The target is an integron gene cassette protein, or possibly one domain of it. Its site is built mostly of strands and loops, with exposed acidic side chains interspersed among nonpolar ones. Nothing here was measured in the lab: the structures and the outcomes are all computed predictions.

Target sequence: MQADDQVGDGVSAELAAFLRDAGGGRLVKIAPSVCSACDGRVFFVLVDDIEGGAERECSACGSRAFIADSEEFWEDADPRAAGCPCGSEEFEAAIAFSLADDGSVRWVTVGLRCRQDGVLGVYADWKIDYSPTDHLLSMV

Starting binder, a 71-residue minibinder: RRKRENPKYLYLRLEDYKGKKRFFVVTDEEQLEKAFELIEELNKKREEDEEYFKEYEEEFEEYKEKLKKLQ

Predicted starting complex, target first:
Amino acid sequence: MQADDQVGDGVSAELAAFLRDAGGGRLVKIAPSVCSACDGRVFFVLVDDIEGGAERECSACGSRAFIADSEEFWEDADPRAAGCPCGSEEFEAAIAFSLADDGSVRWVTVGLRCRQDGVLGVYADWKIDYSPTDHLLSMV
Amino acid sequence: RRKRENPKYLYLRLEDYKGKKRFFVVTDEEQLEKAFELIEELNKKREEDEEYFKEYEEEFEEYKEKLKKLQ
Repeated sequence: MQADDQVGDGVSAELAAFLRDAGGGRLVKIAPSVCSACDGRVFFVLVDDIEGGAERECSACGSRAFIADSEEFWEDADPRAAGCPCGSEEFEAAIAFSLADDGSVRWVTVGLRCRQDGVLGVYADWKIDYSPTDHLLSMV
Repeated sequence: RRKRENPKYLYLRLEDYKGKKRFFVVTDEEQLEKAFELIEELNKKREEDEEYFKEYEEEFEEYKEKLKKLQ
């Protein structure tokens, strides 16, 4: 537990490596989810892996934020609570953005690492097929 | 809008008896078993709740009959 709290501005090495491997050789930019209200790094996450979207809730303070462009699609979403098979619903989250040659975002990937047992997974990913996309890079 | 080309994971879309929608990502049989055991344990609580309700209803009927005898 203490080691996770001392990961500075970066993503844990395990989750970062996992997300780079999941990217399939594409150029990716990986950023941690950090609660804007309290700097917490542990989240409950709702996902719609079919339509593509995710919303995080800070486990410490309850602040909620949509990941990437999820808010505009959330009205029609069928959200599910992300869970680890061990029973925990608390995760480190990091977002991988797969980029085109011109730097535009083409895919969003939500990677979660279970706080209890460290198990990793891609809980949602979805294609971005519009422009501009630079604003998505901060919505982690 | 999502398209999965080469999924490496099994995605479990499960729901417990109270209607909470859950999503698990599993890569092997051990993880699959753990996720199903979690949900099965919650469903076991459903059976306990239903049995309690049956017993409560039976007790109510027993008192109802006793009340009729006092009238």

The binder begins with an N-terminal loop, followed by two strands and a helical region. Its second strand pairs with the target's backbone at Ala81 and Gly83, its helix rests against the target's Pro85, and its loop reaches toward the target's Trp126. All mutations are in the binder. Each mutant is compared with the parent, meaning the best design up to that point.

## Mutant 1: K3I, L14P, Q31K, K34W

The binder's loop residue Lys3 grazes the target's Trp107, and Leu14, in the first strand, hydrogen-bonds to the target's Arg80 through backbone. In the helix, Gln31 and Lys34 rest on the target's Pro85. In the computational screen, these mutations are predicted to weaken binding greatly, and the parent stays. The mutant cannot be placed on the target with confidence. Proline may disrupt the strand, but its share of the loss is unknown.

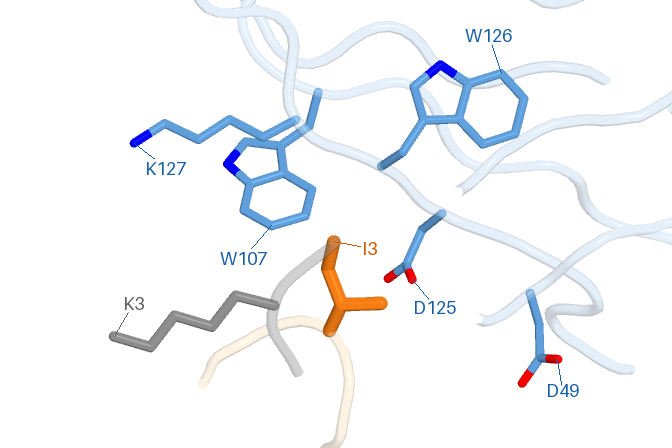
K3I, with the mutant laid onto the parent's pose, shows the old side chain in gray, the new one in orange and target residues, including Asp49, Trp107 and Asp125, in blue. Throughout, dashed lines are the polar contacts of just the one model drawn; the text follows the consensus of the predictions, so the two can differ.

## Mutant 2: T27K

The binder's Thr27 sits in a loop with no lasting target contact. The predicted affinity of T27K comes out about even with the parent's, and the mutation is not kept. Lysine finds no partner either, which probably explains the indifference, though the binder's Tyr9 slips off the target's Val122.

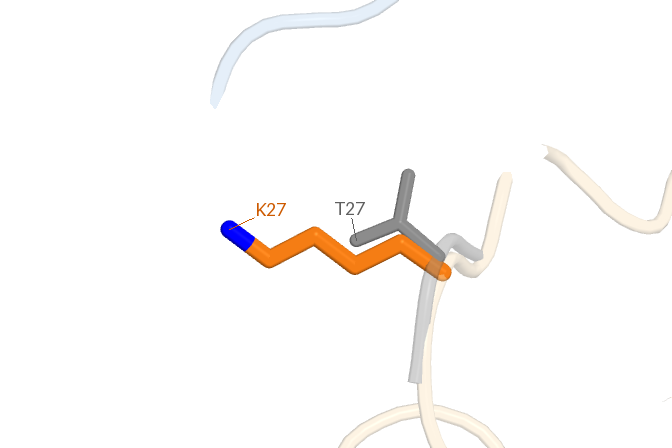
T27K, with no target residue close enough to draw.

## Mutant 3: E59Q

Glu59 is a helical binder residue that does not engage the target. E59Q makes predicted binding essentially no different, so the parent stands. Glutamine also stays clear, suggesting that this charge matters little. Elsewhere, the binder's Arg4 gains a salt bridge to the target's Asp125, and its Tyr9 leaves the target's Phe18.

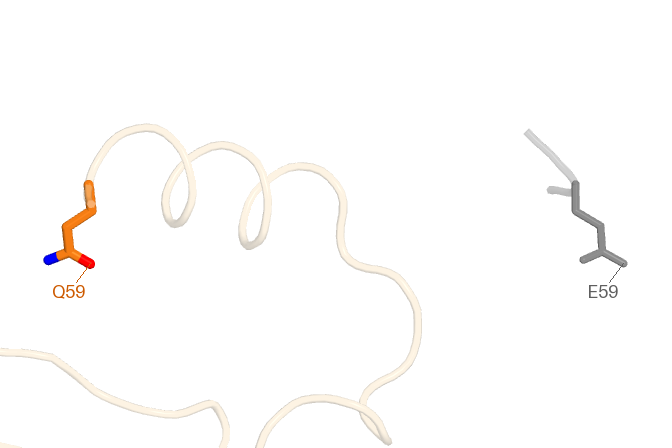
E59Q, with the old binder laid onto the new pose and no target residue near enough to draw.

## Mutant 4: R2K, K3Q, L14F, K21E

The binder's Arg2 lies against the target's Trp126, Lys3 brushes Trp107, and Leu14 has its backbone bond to Arg80. Lys21, in the binder's second strand, forms a salt bridge with the target's Asp78 and contacts Arg80 and Ala81. In the models, this set appears to compromise binding severely, and it is dropped.

Lys2 and Phe14 make only glancing contacts, while Gln3 meets the target's Asp49 and Asp125. Glu21 trades Asp78 for a salt bridge with Arg80, and the binder's Phe24 loses the target's Pro85. Looser packing may be responsible, but no single mutation can be blamed.

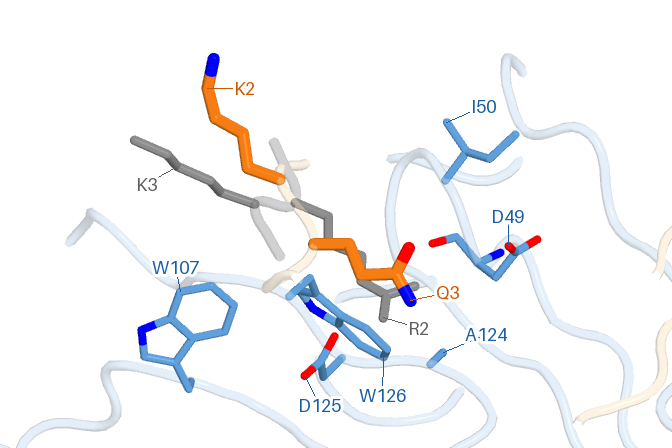
R2K and K3Q near the target's Asp49, Trp107, Asp125 and Trp126.

## Mutant 5: R1E, Y9D, F23N, V25Y

In the binder's loop, Arg1 has no stable partner and Tyr9 touches the target's Phe18 and Val122. On the second strand, Phe23 nestles among the target's Val47, Asp49, Arg80 and Tyr123, and Val25 also meets Tyr123. The predicted effect on binding is strongly unfavorable, and the parent remains.

Glu1 and Asp9 contact nothing. Asn23 hydrogen-bonds to the target's Asp49 but loses Tyr123, while Tyr25 spreads over Gly121, Val122 and Tyr123. Lost nonpolar contact at position 9 and added negative charge near an acidic surface could both contribute.

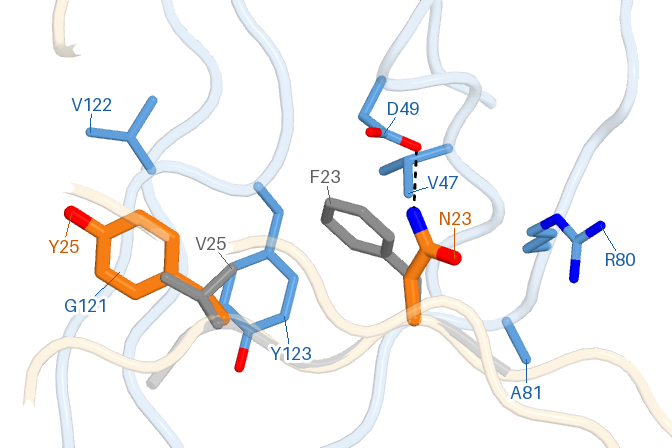
F23N and V25Y beside the target's Val47, Asp49, Arg80 and Tyr123.

## Mutant 6: R1I, Y11L, R13D, F23L

The binder's Arg1 is unengaged, and Phe23 sits by the target's Val47 and Tyr123. On the first strand, Tyr11 skims the target's Asp49 and Val122, while Arg13 forms a salt bridge with Asp49 and leans on Ile50 and Arg80. These mutations are predicted to weaken binding and are not kept.

Ile1 stays free, Leu11 meets the target's Asp49, and Leu23 no longer reaches Tyr123. Asp13 pairs with the target's Arg80 but gives up Asp49 and Ile50, plausibly a poor exchange, although it is not tested alone.

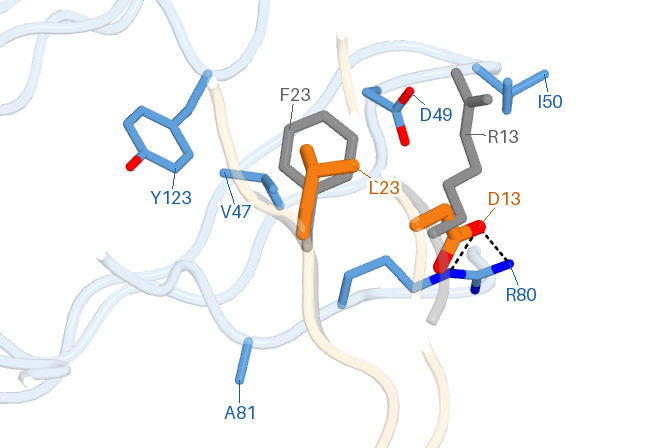
F23L and R13D near the target's Asp49, Ile50, Arg80 and Tyr123.

## Mutant 7: F23Y

This mutation adds a hydroxyl to the binder's Phe23, which contacts the target's Val47, Asp49, Arg80 and Tyr123. The predicted affinity of F23Y comes out behind the parent's, so it is set aside. Tyrosine keeps those contacts and adds a hydrogen bond to Asp49, so the contacts do not explain the loss. Crowding, or the cost of stripping water from the hydroxyl, might outweigh the new bond.

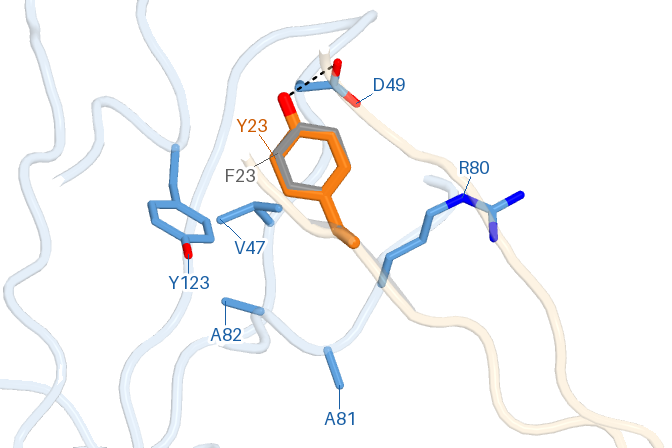
F23Y among the target's Val47, Asp49, Arg80 and Tyr123.

## Mutant 8: R2E, K3Q, Y11I, F23S

The binder's Arg2 rests on the target's Trp126, Lys3 and Tyr11 touch the target only lightly, and Phe23 packs between the target's Val47, Asp49, Arg80 and Tyr123. Together these mutations make predicted binding stronger, and this mutant becomes the parent.

Glu2 lies against the target's Trp107 and holds Lys127 by a salt bridge and backbone pairing. Gln3 hydrogen-bonds to the target's backbone at Asp49 and Ile50, and Ile11 meets Asp49. Ser23 gives up the ring's packing but still pairs with the target's Ala81 and Gly83. The binder's Arg1 and Arg4 gain hydrogen bonds to the target's Glu51 and Ser98 respectively, while Leu14 loses its bond to Arg80.

A better anchored N-terminal loop is a likely reason, but the credit belongs to the whole set. K3Q was also present in mutant 4, so it guarantees no gain.

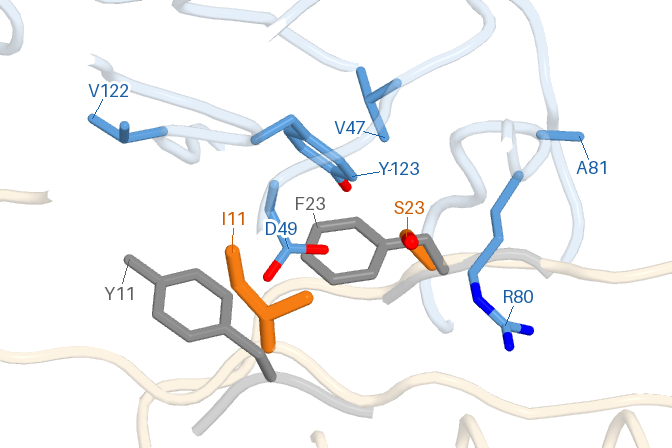
F23S and Y11I near the target's Val47, Asp49, Arg80 and Tyr123.

## Mutant 9: N6G, R22F, S23L, F60L

The binder's Asn6 (loop) and Phe60 (helix) have no regular target contact. On the second strand, Arg22 forms a salt bridge with the target's Glu89, and Ser23 pairs through its backbone. In the models, the combination appears to compromise binding, and the parent is retained.

Gly6 and Leu60 remain unengaged. Phe22 lies along the target's Ala81 to Gly83 and Glu89, and Leu23 recovers the contacts phenylalanine once made. The extra packing may not repay the lost salt bridge, and the binder's Glu2 also leaves the target's Trp107.

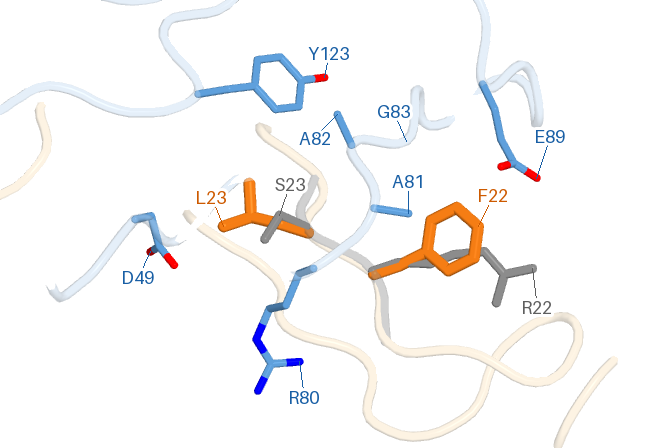
S23L and R22F beside the target's Arg80, Ala81, Glu89 and Tyr123.

## Mutant 10: F24I

Phe24, on the binder's second strand, covers the target's Gly83, Cys84 and Pro85. The predicted effect of F24I on binding is roughly null, and it is not adopted. Isoleucine loses Cys84 but keeps the other contacts, suggesting that this patch accepts a nonpolar side chain without a ring.

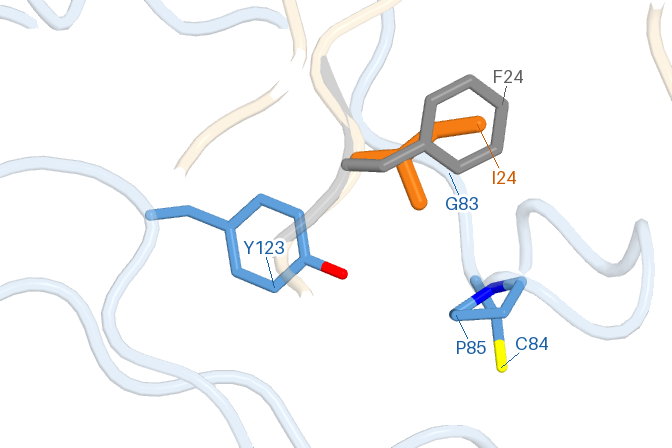
F24I against the target's Gly83, Cys84 and Pro85.

## Mutant 11: R1E, R4L, R22E, A35L

In this parent, the binder's Arg1 bonds to the target's backbone around Glu51, lies against Phe73 and Trp126, and forms a salt bridge with Asp69. Arg4 contacts the target's Ser98, Trp107 and Asp125, Arg22 pairs with Glu89, and the helical Ala35 touches Pro85. The screen predicts much weaker binding for these mutations, and they are discarded.

Glu1 and Leu4 lose their hold on the target, and the binder's Glu2 lets go of the target's Trp107 and Lys127. Glu22 faces the like-charged Glu89, while Leu35 stays on Pro85. Release of the loop and charge repulsion probably both contribute.

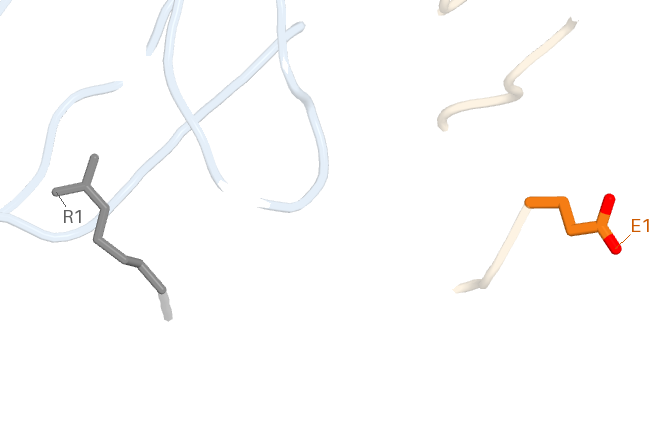
R1E, with the old binder laid onto the new pose and no target residue close enough to draw.

## Mutant 12: E2K, Y9W, K21E, K34R

The binder's Glu2 engages the target's Trp107 and Lys127, and Lys21 pairs with the target's Asp78 beside Arg80. Tyr9 and Lys34 rest on the target's Val122 and Pro85 respectively. This mutant's predicted affinity comes out behind, leaving the parent in place.

Trp9 and Arg34 preserve their contacts. Lys2 keeps only its backbone pairing, and Glu21 gains a salt bridge to the target's Arg80 but sits near the like-charged Asp78. The charge reversals are the likelier causes, though neither is isolated.

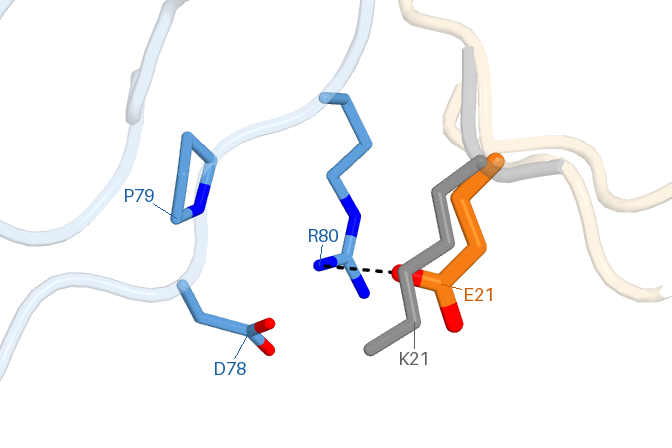
K21E near the target's Asp78, Pro79 and Arg80.

## Mutant 13: P7R

Pro7 lies in the binder's N-terminal loop without a consistent target contact. P7R makes predicted binding stronger, and the mutant becomes the parent. Arg7 forms a salt bridge with the target's Asp125, and the binder's Arg13 gains one with the target's Asp48. A long, positive side chain seems to suit this acidic spot, although removing proline may also help the loop settle.

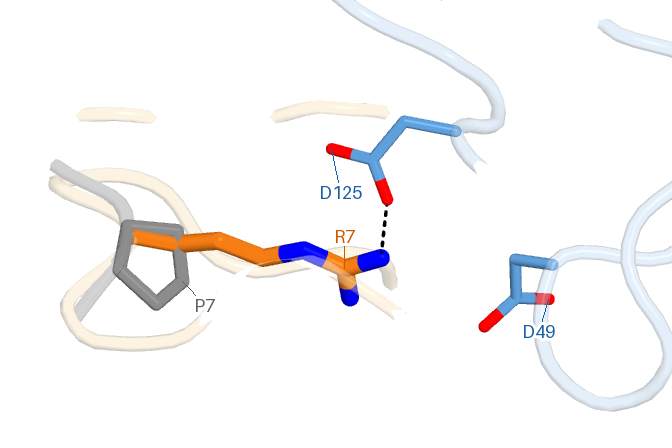
P7R near the target's Asp49 and Asp125.

## Mutant 14: R22E

This mutation reverses the charge of the binder's Arg22, the salt-bridge partner of the target's Glu89. In the models, R22E appears to compromise binding, and arginine stays. Glu22 sits close to Glu89, so attraction presumably turns to repulsion. Small contact gains in the binder's loop and helix do not seem to compensate.

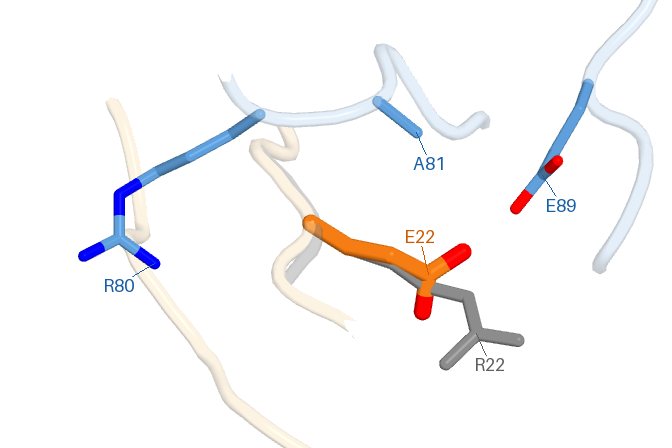
R22E beside the target's Arg80, Ala81 and Glu89.

## Mutant 15: E2R, Q3K, S23F, I39M

Three starting residues return, along with a mutation of the binder's helical Ile39, which has no target partner. In the parent, Glu2 pairs with the target's Lys127, Gln3 hydrogen-bonds to the backbone of Ile50, and Ser23 makes only backbone contacts. The predicted effect on binding is unfavorable, and the parent is kept.

Arg2 stays against the target's Lys127 without the salt bridge, Lys3 turns to Asp49 and Asp125, and Met39 touches nothing. Phe23 regains its packing, but the binder's Arg13 loses its bridges to the target's Asp48 and Asp78. This supports the mutant 8 combination without showing which member matters most.

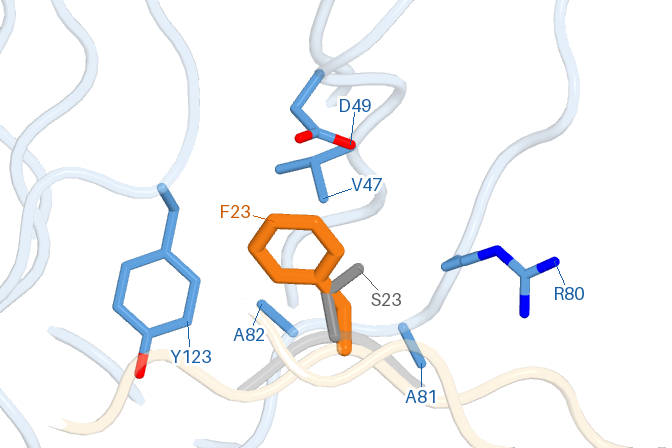
S23F among the target's Val47, Asp49, Arg80 and Tyr123.

## Mutant 16: R22L

Here the binder's Arg22, paired with the target's Glu89, becomes nonpolar. R22L is predicted to weaken binding and is not kept. Leucine contacts only the target's Ala81. It introduces no repulsion, so losing the salt bridge appears costly in itself, which fits the glutamate and phenylalanine mutants at this position.

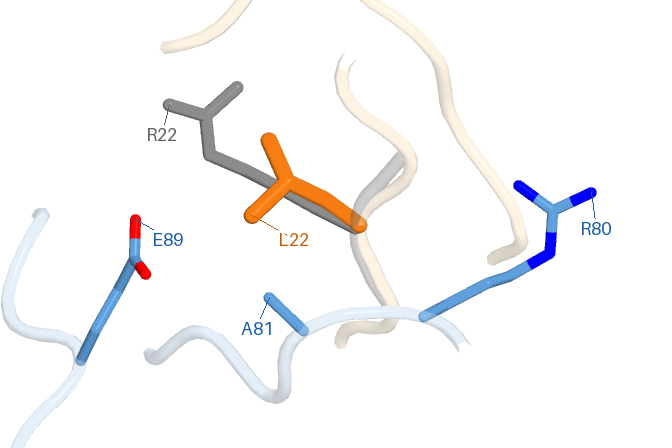
R22L near the target's Arg80, Ala81 and Glu89.

## Mutant 17: Q3L

The binder's Gln3 rests on the target's Ile50 and hydrogen-bonds to its backbone. The predicted affinity of Q3L comes out behind the parent's, so glutamine stays. Leucine touches the target's Asp49 and Ile50 but cannot make that bond. The binder's Glu2 also loses the target's Trp107, and Arg4 swaps a backbone bond to Asp125 for a salt bridge. In this parent, the glutamine amide probably helps position the loop.

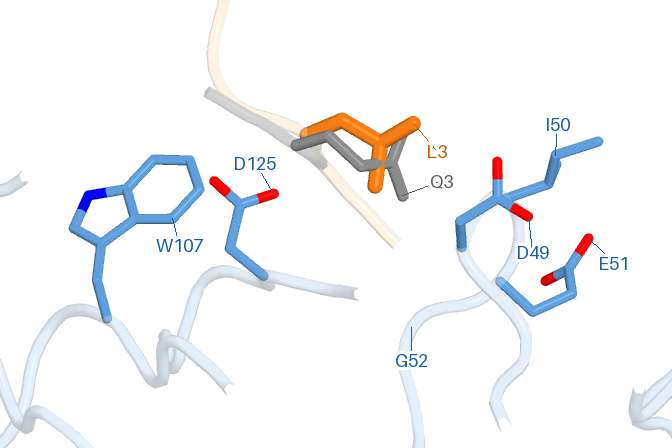
Q3L near the target's Asp49, Ile50, Trp107 and Asp125.

## The overall design

The best design is mutant 13, carrying R2E, K3Q, P7R, Y11I and F23S. It is predicted to bind more strongly than the starting binder, and its interface is modelled with confidence.

Final sequence: REQRENRKYLILRLEDYKGKKRSFVVTDEEQLEKAFELIEELNKKREEDEEYFKEYEEEFEEYKEKLKKLQ

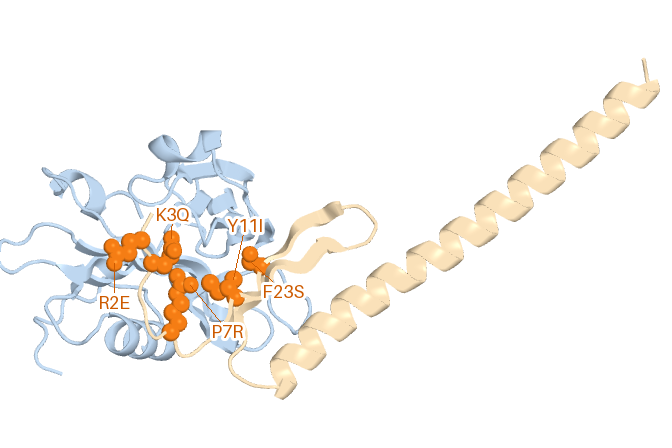
The final complex, with the target in pale blue, the binder in pale orange and side chains that differ from the start as orange spheres.

## What the target asks of a binder

The predictions favor an anchored N-terminal loop together with a strand paired to the target's Ala81 and Gly83. Single mutations give the clearest guidance: the binder does best with arginine at 22 for the target's Glu89, arginine at 7 for Asp125, and glutamine at 3 for the backbone of Ile50. At 24, phenylalanine and isoleucine serve about equally against the target's Pro85.

Evidence from grouped mutations is less certain. It favors binder arginines at 1, near the target's Asp69 and Trp126, and at 4, near Ser98 and Trp107. It also favors Arg13 and Lys21 facing the target's acidic residues around Asp49 and Asp78. Positive charge is not preferred everywhere, since glutamate at 2 complements the target's Lys127. Serine at 23 and isoleucine at 11 belong to the favored set, but neither is tested alone.

The predictions argue against acidic or nonpolar residues at binder position 22, leucine at 3 and tyrosine at 23. More tentatively, they disfavor removing the loop's arginines, reversing the charges at 13 and 21, and putting proline in the first strand. The mutations tried at 27 and 59, away from the interface, offer no predicted gain.